Designing a minibinder against Nocardioides EspC

The binder covers a long, mostly helical surface of the excreted virulence factor EspC from Nocardioides, where nonpolar side chains lie among polar and charged ones. All structures and binding effects described here are predicted, not measured.

Target sequence, possibly one domain of the protein: MSSSMQGMDTEHARETSARMDSHASQASGVCSGLYARLGATNWVGPDMDRMMEDMASSFVPESTNAAETLRDQARVLAAHADRQDAASA

Starting binder, 92 residues: SEEEAKEKIEALEEEVDNGPDIKKLEKLIKLVKALSPSIIAKILRLLKKFLKRYARKISSPKNKKLLLELADEYDEIADEIEDIADELDDDD

The predicted pose of the binder on its target:
Amino acid sequence: MSSSMQGMDTEHARETSARMDSHASQASGVCSGLYARLGATNWVGPDMDRMMEDMASSFVPESTNAAETLRDQARVLAAHADRQDAASA
Amino acid sequence: SEEEAKEKIEALEEEVDNGPDIKKLEKLIKLVKALSPSIIAKILRLLKKFLKRYARKISSPKNKKLLLELADEYDEIADEIEDIADELDDDD
């Protein structure tokens, strides 16, 4: 839990959580779409082979990890907002 | 620490155009214990730079345009996440 969350109201925290989740889905979608479209081309050559290898071994996994991490941060923020509302009720 | 992670990411960012492989980024991410939104935005900007590096080597105009458009999308996402990171850091 970040100490900065205590200075943010719960409505704003939930809106921020939704933006984080949307951006994570967008980044993951861009990553998957790029890989699929490049794999569907009929262009061959050593530059293409190297690019596809680098994408499969590093770009795709790191994009996925960043998106998953951002989504986890969104869940943490929303859970803190929920607990704050429950304590106030 | 987060400051050490930021310094290493910034150093890797400067090396990307001259040839460090993307696998250095994977190792760096594993060393960072707390991936804040600010660090995630920097990671997305590094991934954008890798897309642009690949685009420079692609002779097909269609494939080059595809890579550059996706790099722009990553840069836009990173900008929005950095705005979120600034909101979360405003706790003075």

Each candidate is made from the best design so far, called the parent, and compared with it.

1. Q: The starting binder has no reliable pose on EspC. What happens with Leu35Pro in a loop and Asp91Ala in helix 3?
A: The modelled interaction gets stronger, and this candidate becomes the parent. Pro35 rests on target Thr69 and makes a backbone hydrogen bond to target Gln73. Ala91 meets target Met8 and bonds backbone to backbone with target Gly7. Either mutation, or both, may help settle the pose.

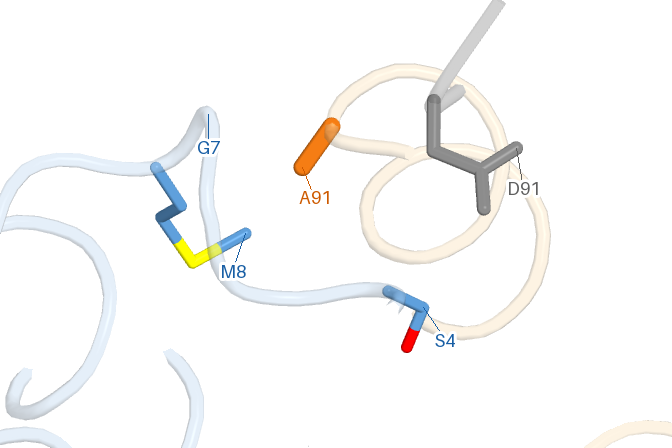
Asp91Ala near target Ser4, Gly7 and Met8, with the old binder laid onto the new pose, the old side chain gray, the new one orange and target residues blue. Only one of the repeated predictions is pictured each time, with dashes for its possible hydrogen bonds; the text counts only contacts that most of the models share.

2. Q: Binder Lys57, in helix 2, only grazes target Asp47. What does Lys57Ala do?
A: It weakens the modelled interaction, and the parent stays. The candidate has no dependable pose. Attraction between lysine and aspartate may matter, though so faint a contact hardly explains the result.

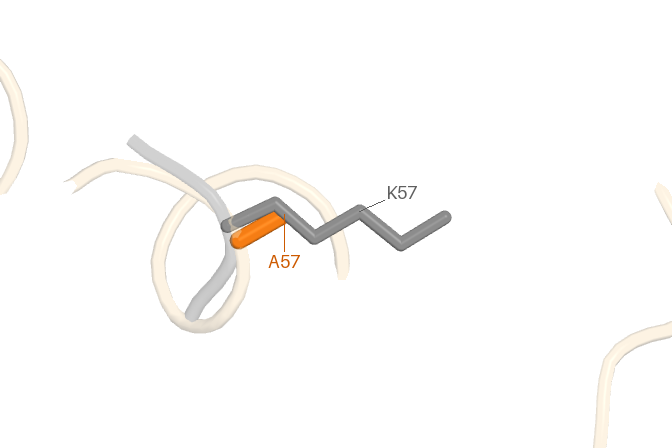
Lys57Ala, with no target residue near enough to draw.

3. Q: Binder Leu44, in helix 2, has no lasting contact with EspC. How does Leu44Phe fare?
A: The modelled interaction strengthens, so the mutation is kept. Phe44 reaches target Ala27 and Ala66, probably filling space that these small residues leave open. Elsewhere, contacts are both gained and lost.

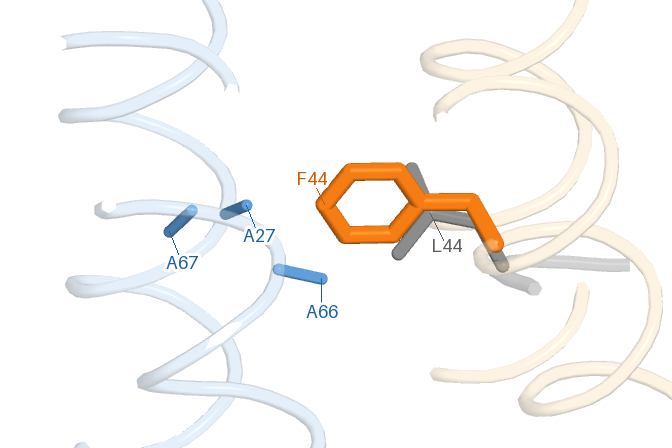
Leu44Phe with target Ala27, Ala66 and Ala67.

4. Q: Binder Lys62, in helix 3, lies against target Thr41. What follows from the charge reversal Lys62Glu?
A: A stronger modelled interaction makes this the new parent. The glutamate only brushes Thr41, so contacts do not explain the gain. Removing a positive charge here may help.

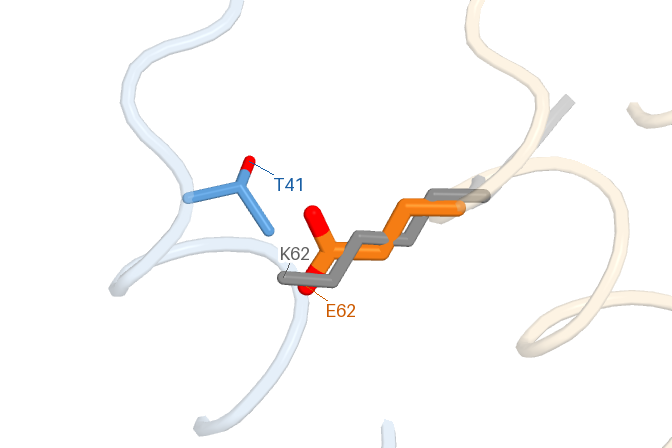
Lys62Glu beside target Thr41.

5. Q: Binder Leu51 in helix 2 touches target Phe59, and binder Leu66 in helix 3 touches target Arg37 and Leu38. What do Leu51Asn and Leu66Ile do together?
A: The modelled interaction gets weaker, and the pair is dropped. Both positions keep their partners, while binder Lys23 loses a hydrogen bond to target Ser58. Isoleucine, which branches near the backbone, may fit less well, but the two effects cannot be separated.

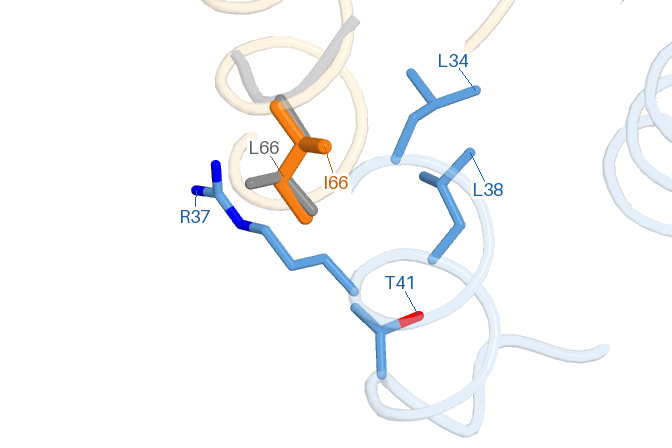
Leu66Ile among target Leu34, Arg37, Leu38 and Thr41.

6. Q: Binder Phe44 sits on target Ala27 and Ala66. What comes of enlarging its ring with Phe44Trp?
A: The modelled interaction weakens, so phenylalanine stays. Tryptophan keeps those contacts and adds target Ala67 and Leu70. Since phenylalanine also beats leucine, the site seems to prefer an intermediate size, and touching more need not mean fitting better.

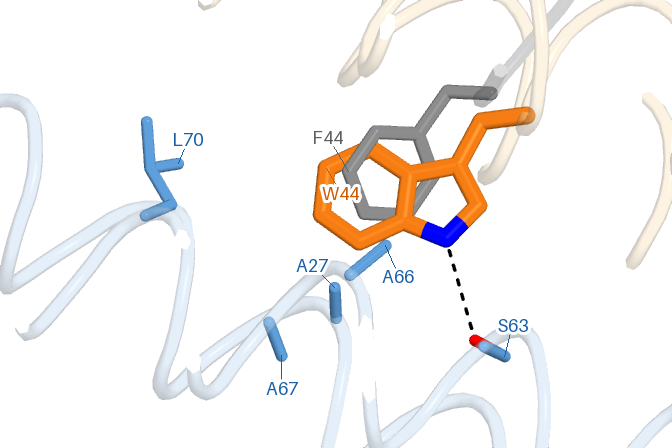
Phe44Trp with target Ala27, Ser63, Ala66, Ala67 and Leu70.

7. Q: Binder Tyr74, in helix 3, contacts target Val30, Phe59 and Ser63, hydrogen bonding to the serine. What is the effect of Tyr74Leu?
A: The modelled interaction is about the same, and the parent is retained. Leucine lies against target Val30 and Cys31. The tyrosine's bond appears dispensable, or new contacts elsewhere make up for it.

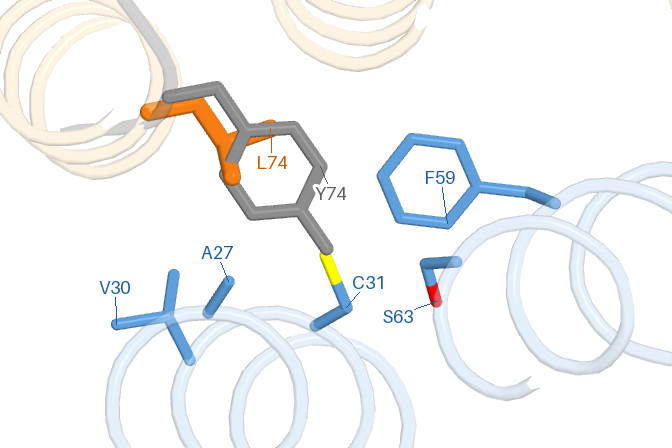
Tyr74Leu near target Val30, Cys31, Phe59 and Ser63.

8. Q: Binder Ile29, in a loop, skims target Glu62. How does Ile29Thr compare?
A: The modelled interaction hardly changes, so Ile29 stays. Threonine hydrogen bonds to that glutamate, perhaps only replacing bonds that both would otherwise make with water.

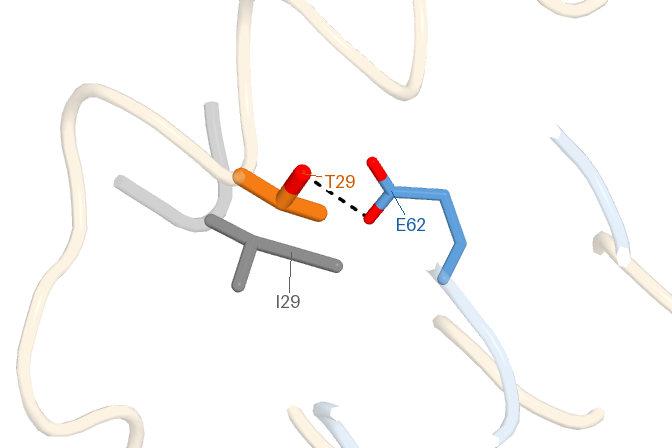
Ile29Thr beside target Glu62.

9. Q: Binder loop residue Ser59 has no consistent partner, and binder Glu62 lightly touches target Thr41. What about Ser59His with Glu62Ile?
A: They leave the modelled interaction roughly level, and neither is kept. His59 just reaches target Asp47, and Ile62 remains at the fringe of Thr41. This suggests that binder position 62 has no particular need for a negative charge.

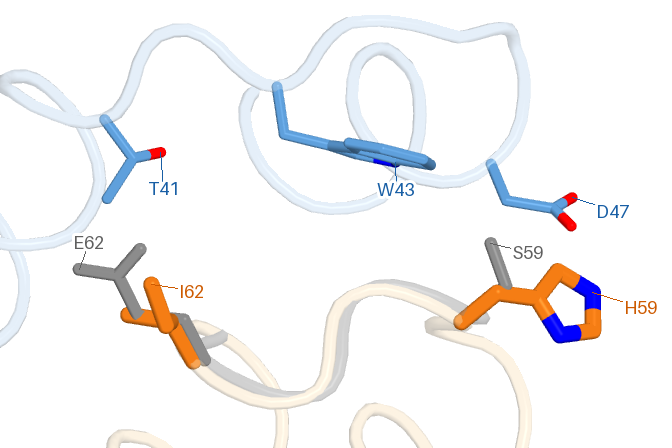
Glu62Ile and Ser59His with target Thr41, Trp43 and Asp47.

10. Q: Binder loop residue Ile58 rests on target Asp47 and Met51, and binder Leu66 on target Arg37 and Leu38. What results from Ile58Val plus Leu66Lys?
A: The modelled interaction gets far weaker, and the parent stands. No reliable pose remains. Valine shortens a nonpolar contact, and lysine would bring positive charge near Arg37, so either could be responsible.

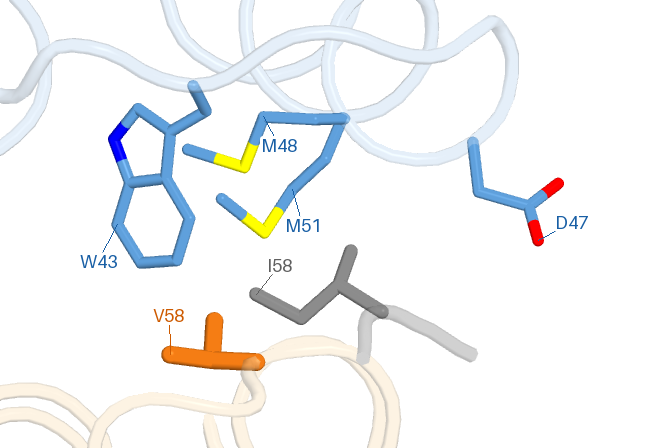
Ile58Val with target Trp43, Asp47, Met48 and Met51.

11. Q: Binder Ile29 grazes target Glu62, binder Leu51 touches target Phe59, and binder Leu70 in helix 3 meets target Val30, Leu34 and Phe59. How do Ile29Lys, Leu51Asn and Leu70Tyr fare together?
A: The modelled interaction gets stronger, and all three are carried forward. Tyr70 spreads over target Val30, Gly33, Leu34 and Arg37, hydrogen bonding to the arginine. Lys29 lies against target Glu62, which is no longer close to the like charge of binder Glu26. Asn51 only brushes target Leu34. Broader packing and better charge pairing are plausible causes, though no mutation is isolated. Leu51Asn also appears in candidate 5, so it may simply be tolerated here.

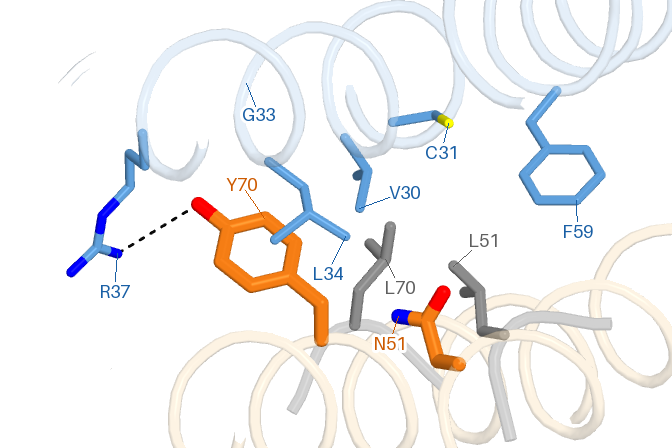
Leu70Tyr and Leu51Asn with target Val30, Gly33, Leu34, Arg37 and Phe59.

12. Q: Binder Glu80, in helix 3, touches and hydrogen bonds to target His23. What does Glu80Ser change?
A: The modelled interaction holds about steady, and Glu80 remains. Serine still touches His23 without the bond, which suggests that the bond contributes little.

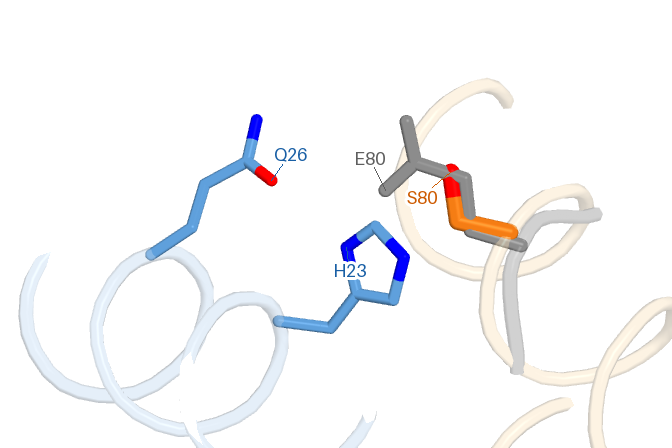
Glu80Ser near target His23 and Gln26.

13. Q: Binder Tyr54, in helix 2, lies on target Met51 and hydrogen bonds to target Asp54. What happens when Tyr54Phe removes its hydroxyl?
A: The modelled interaction becomes far weaker, so tyrosine stays. Phenylalanine contacts target Met51 and Met55 but cannot form the bond, and binder Lys57 loses touch with target Asp47. The hydroxyl probably helps position this helix.

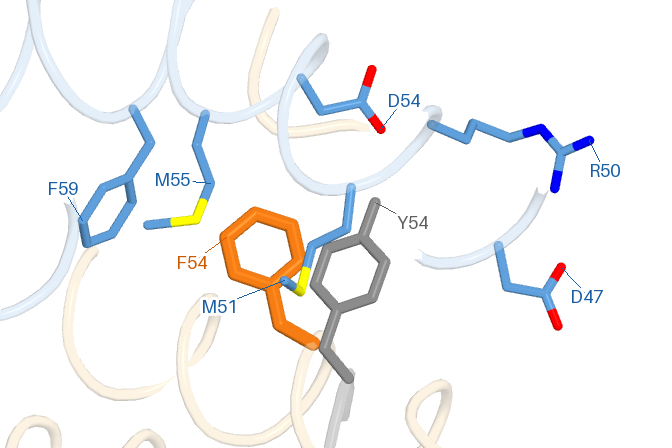
Tyr54Phe with target Asp47, Met51, Asp54 and Met55.

14. Q: Starting again from binder Tyr54 and the same partners, what does Tyr54Asp do?
A: A weaker modelled interaction leaves the parent in place. The new aspartate touches target Met51 but makes no bond to target Asp54, which it may repel. Both replacements lose that bond, supporting its importance, though the contacts do not explain why phenylalanine costs more.

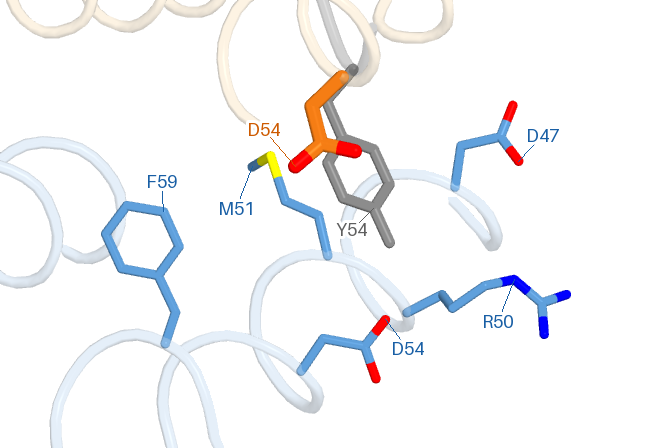
Tyr54Asp with target Arg50, Met51, Asp54 and Phe59.

15. Q: Binder loop residue Glu26 hydrogen bonds to target Ser58, and binder Phe50 in helix 2 touches target Phe59. What comes of Glu26His with Phe50Tyr?
A: The pair strengthens the modelled interaction and enters the parent. His26 has no stable partner, Tyr50 stays on Phe59, and binder Lys27 gains a salt bridge to target Asp54. Removing a negative charge may let the loop settle against this acidic region, but Tyr50 could also contribute.

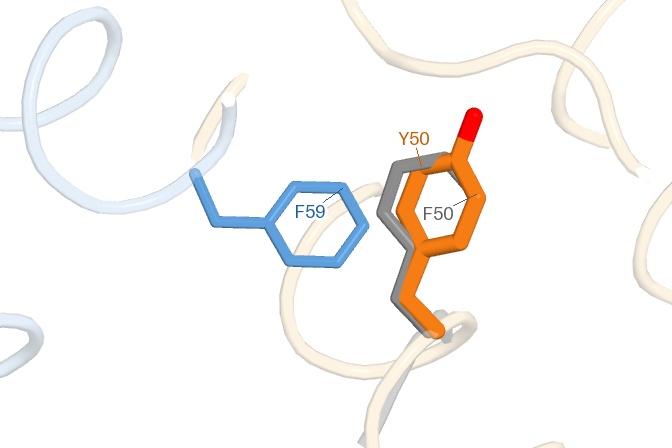
Phe50Tyr beside target Phe59.

16. Q: Neither binder Leu12 in helix 1 nor binder Ser60 in a loop stays in contact with EspC. How do Leu12Ile and Ser60Asn fare?
A: The modelled interaction gets weaker, and both are discarded. Asn60 grazes target Asn42, while binder Lys27 loses its salt bridge and binder Lys30 its backbone hydrogen bond to target Glu62. Either mutation might act indirectly by shifting the binder's fold.

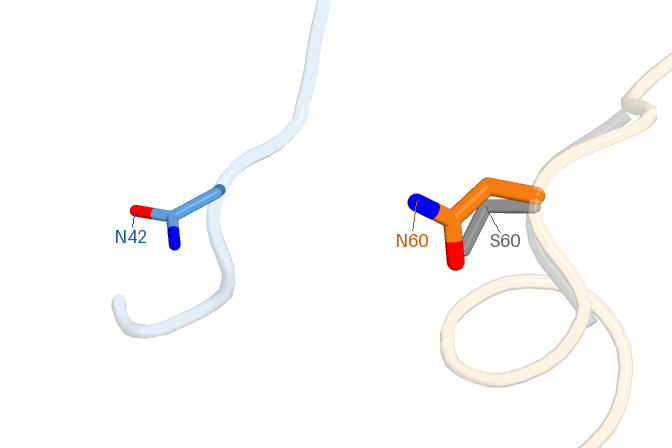
Ser60Asn beside target Asn42.

The best design overall is candidate 15, with a confidently predicted interface and a far stronger modelled interaction than the start. It carries Glu26His, Ile29Lys, Leu35Pro, Leu44Phe, Phe50Tyr, Leu51Asn, Lys62Glu, Leu70Tyr and Asp91Ala.

Final binder: SEEEAKEKIEALEEEVDNGPDIKKLHKLKKLVKAPSPSIIAKIFRLLKKYNKRYARKISSPENKKLLLEYADEYDEIADEIEDIADELDDAD

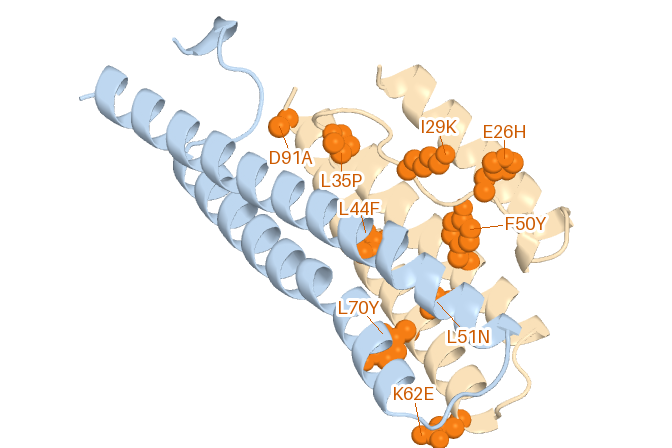
The final complex, with EspC pale blue, the binder pale orange and side chains that differ from the start as orange spheres.

What, then, does EspC want from a binder? The predictions favor extended nonpolar packing from binder helices 2 and 3, supported by selected polar contacts. The clearest preferences are tyrosine at binder position 54, bonding to target Asp54, and phenylalanine at binder position 44, beside target Ala27. Single mutations also favor lysine over alanine at binder position 57 and glutamate over lysine at 62.

Combined mutations give less certain support to binder Pro35 and Ala91, to binder Tyr70 across target Val30 and Leu34, and to keeping binder Ile58 and Leu66. They also favor a less acidic binder loop facing target Asp54 and Glu62.

On the binder, the predictions argue against losing the Tyr54 hydroxyl, enlarging Phe44 to tryptophan or trimming Lys57 to alanine. They give little reason to pursue hydrogen bonds for their own sake, since adding one at binder position 29, or removing one at 74 or 80, leaves the modelled interaction about the same.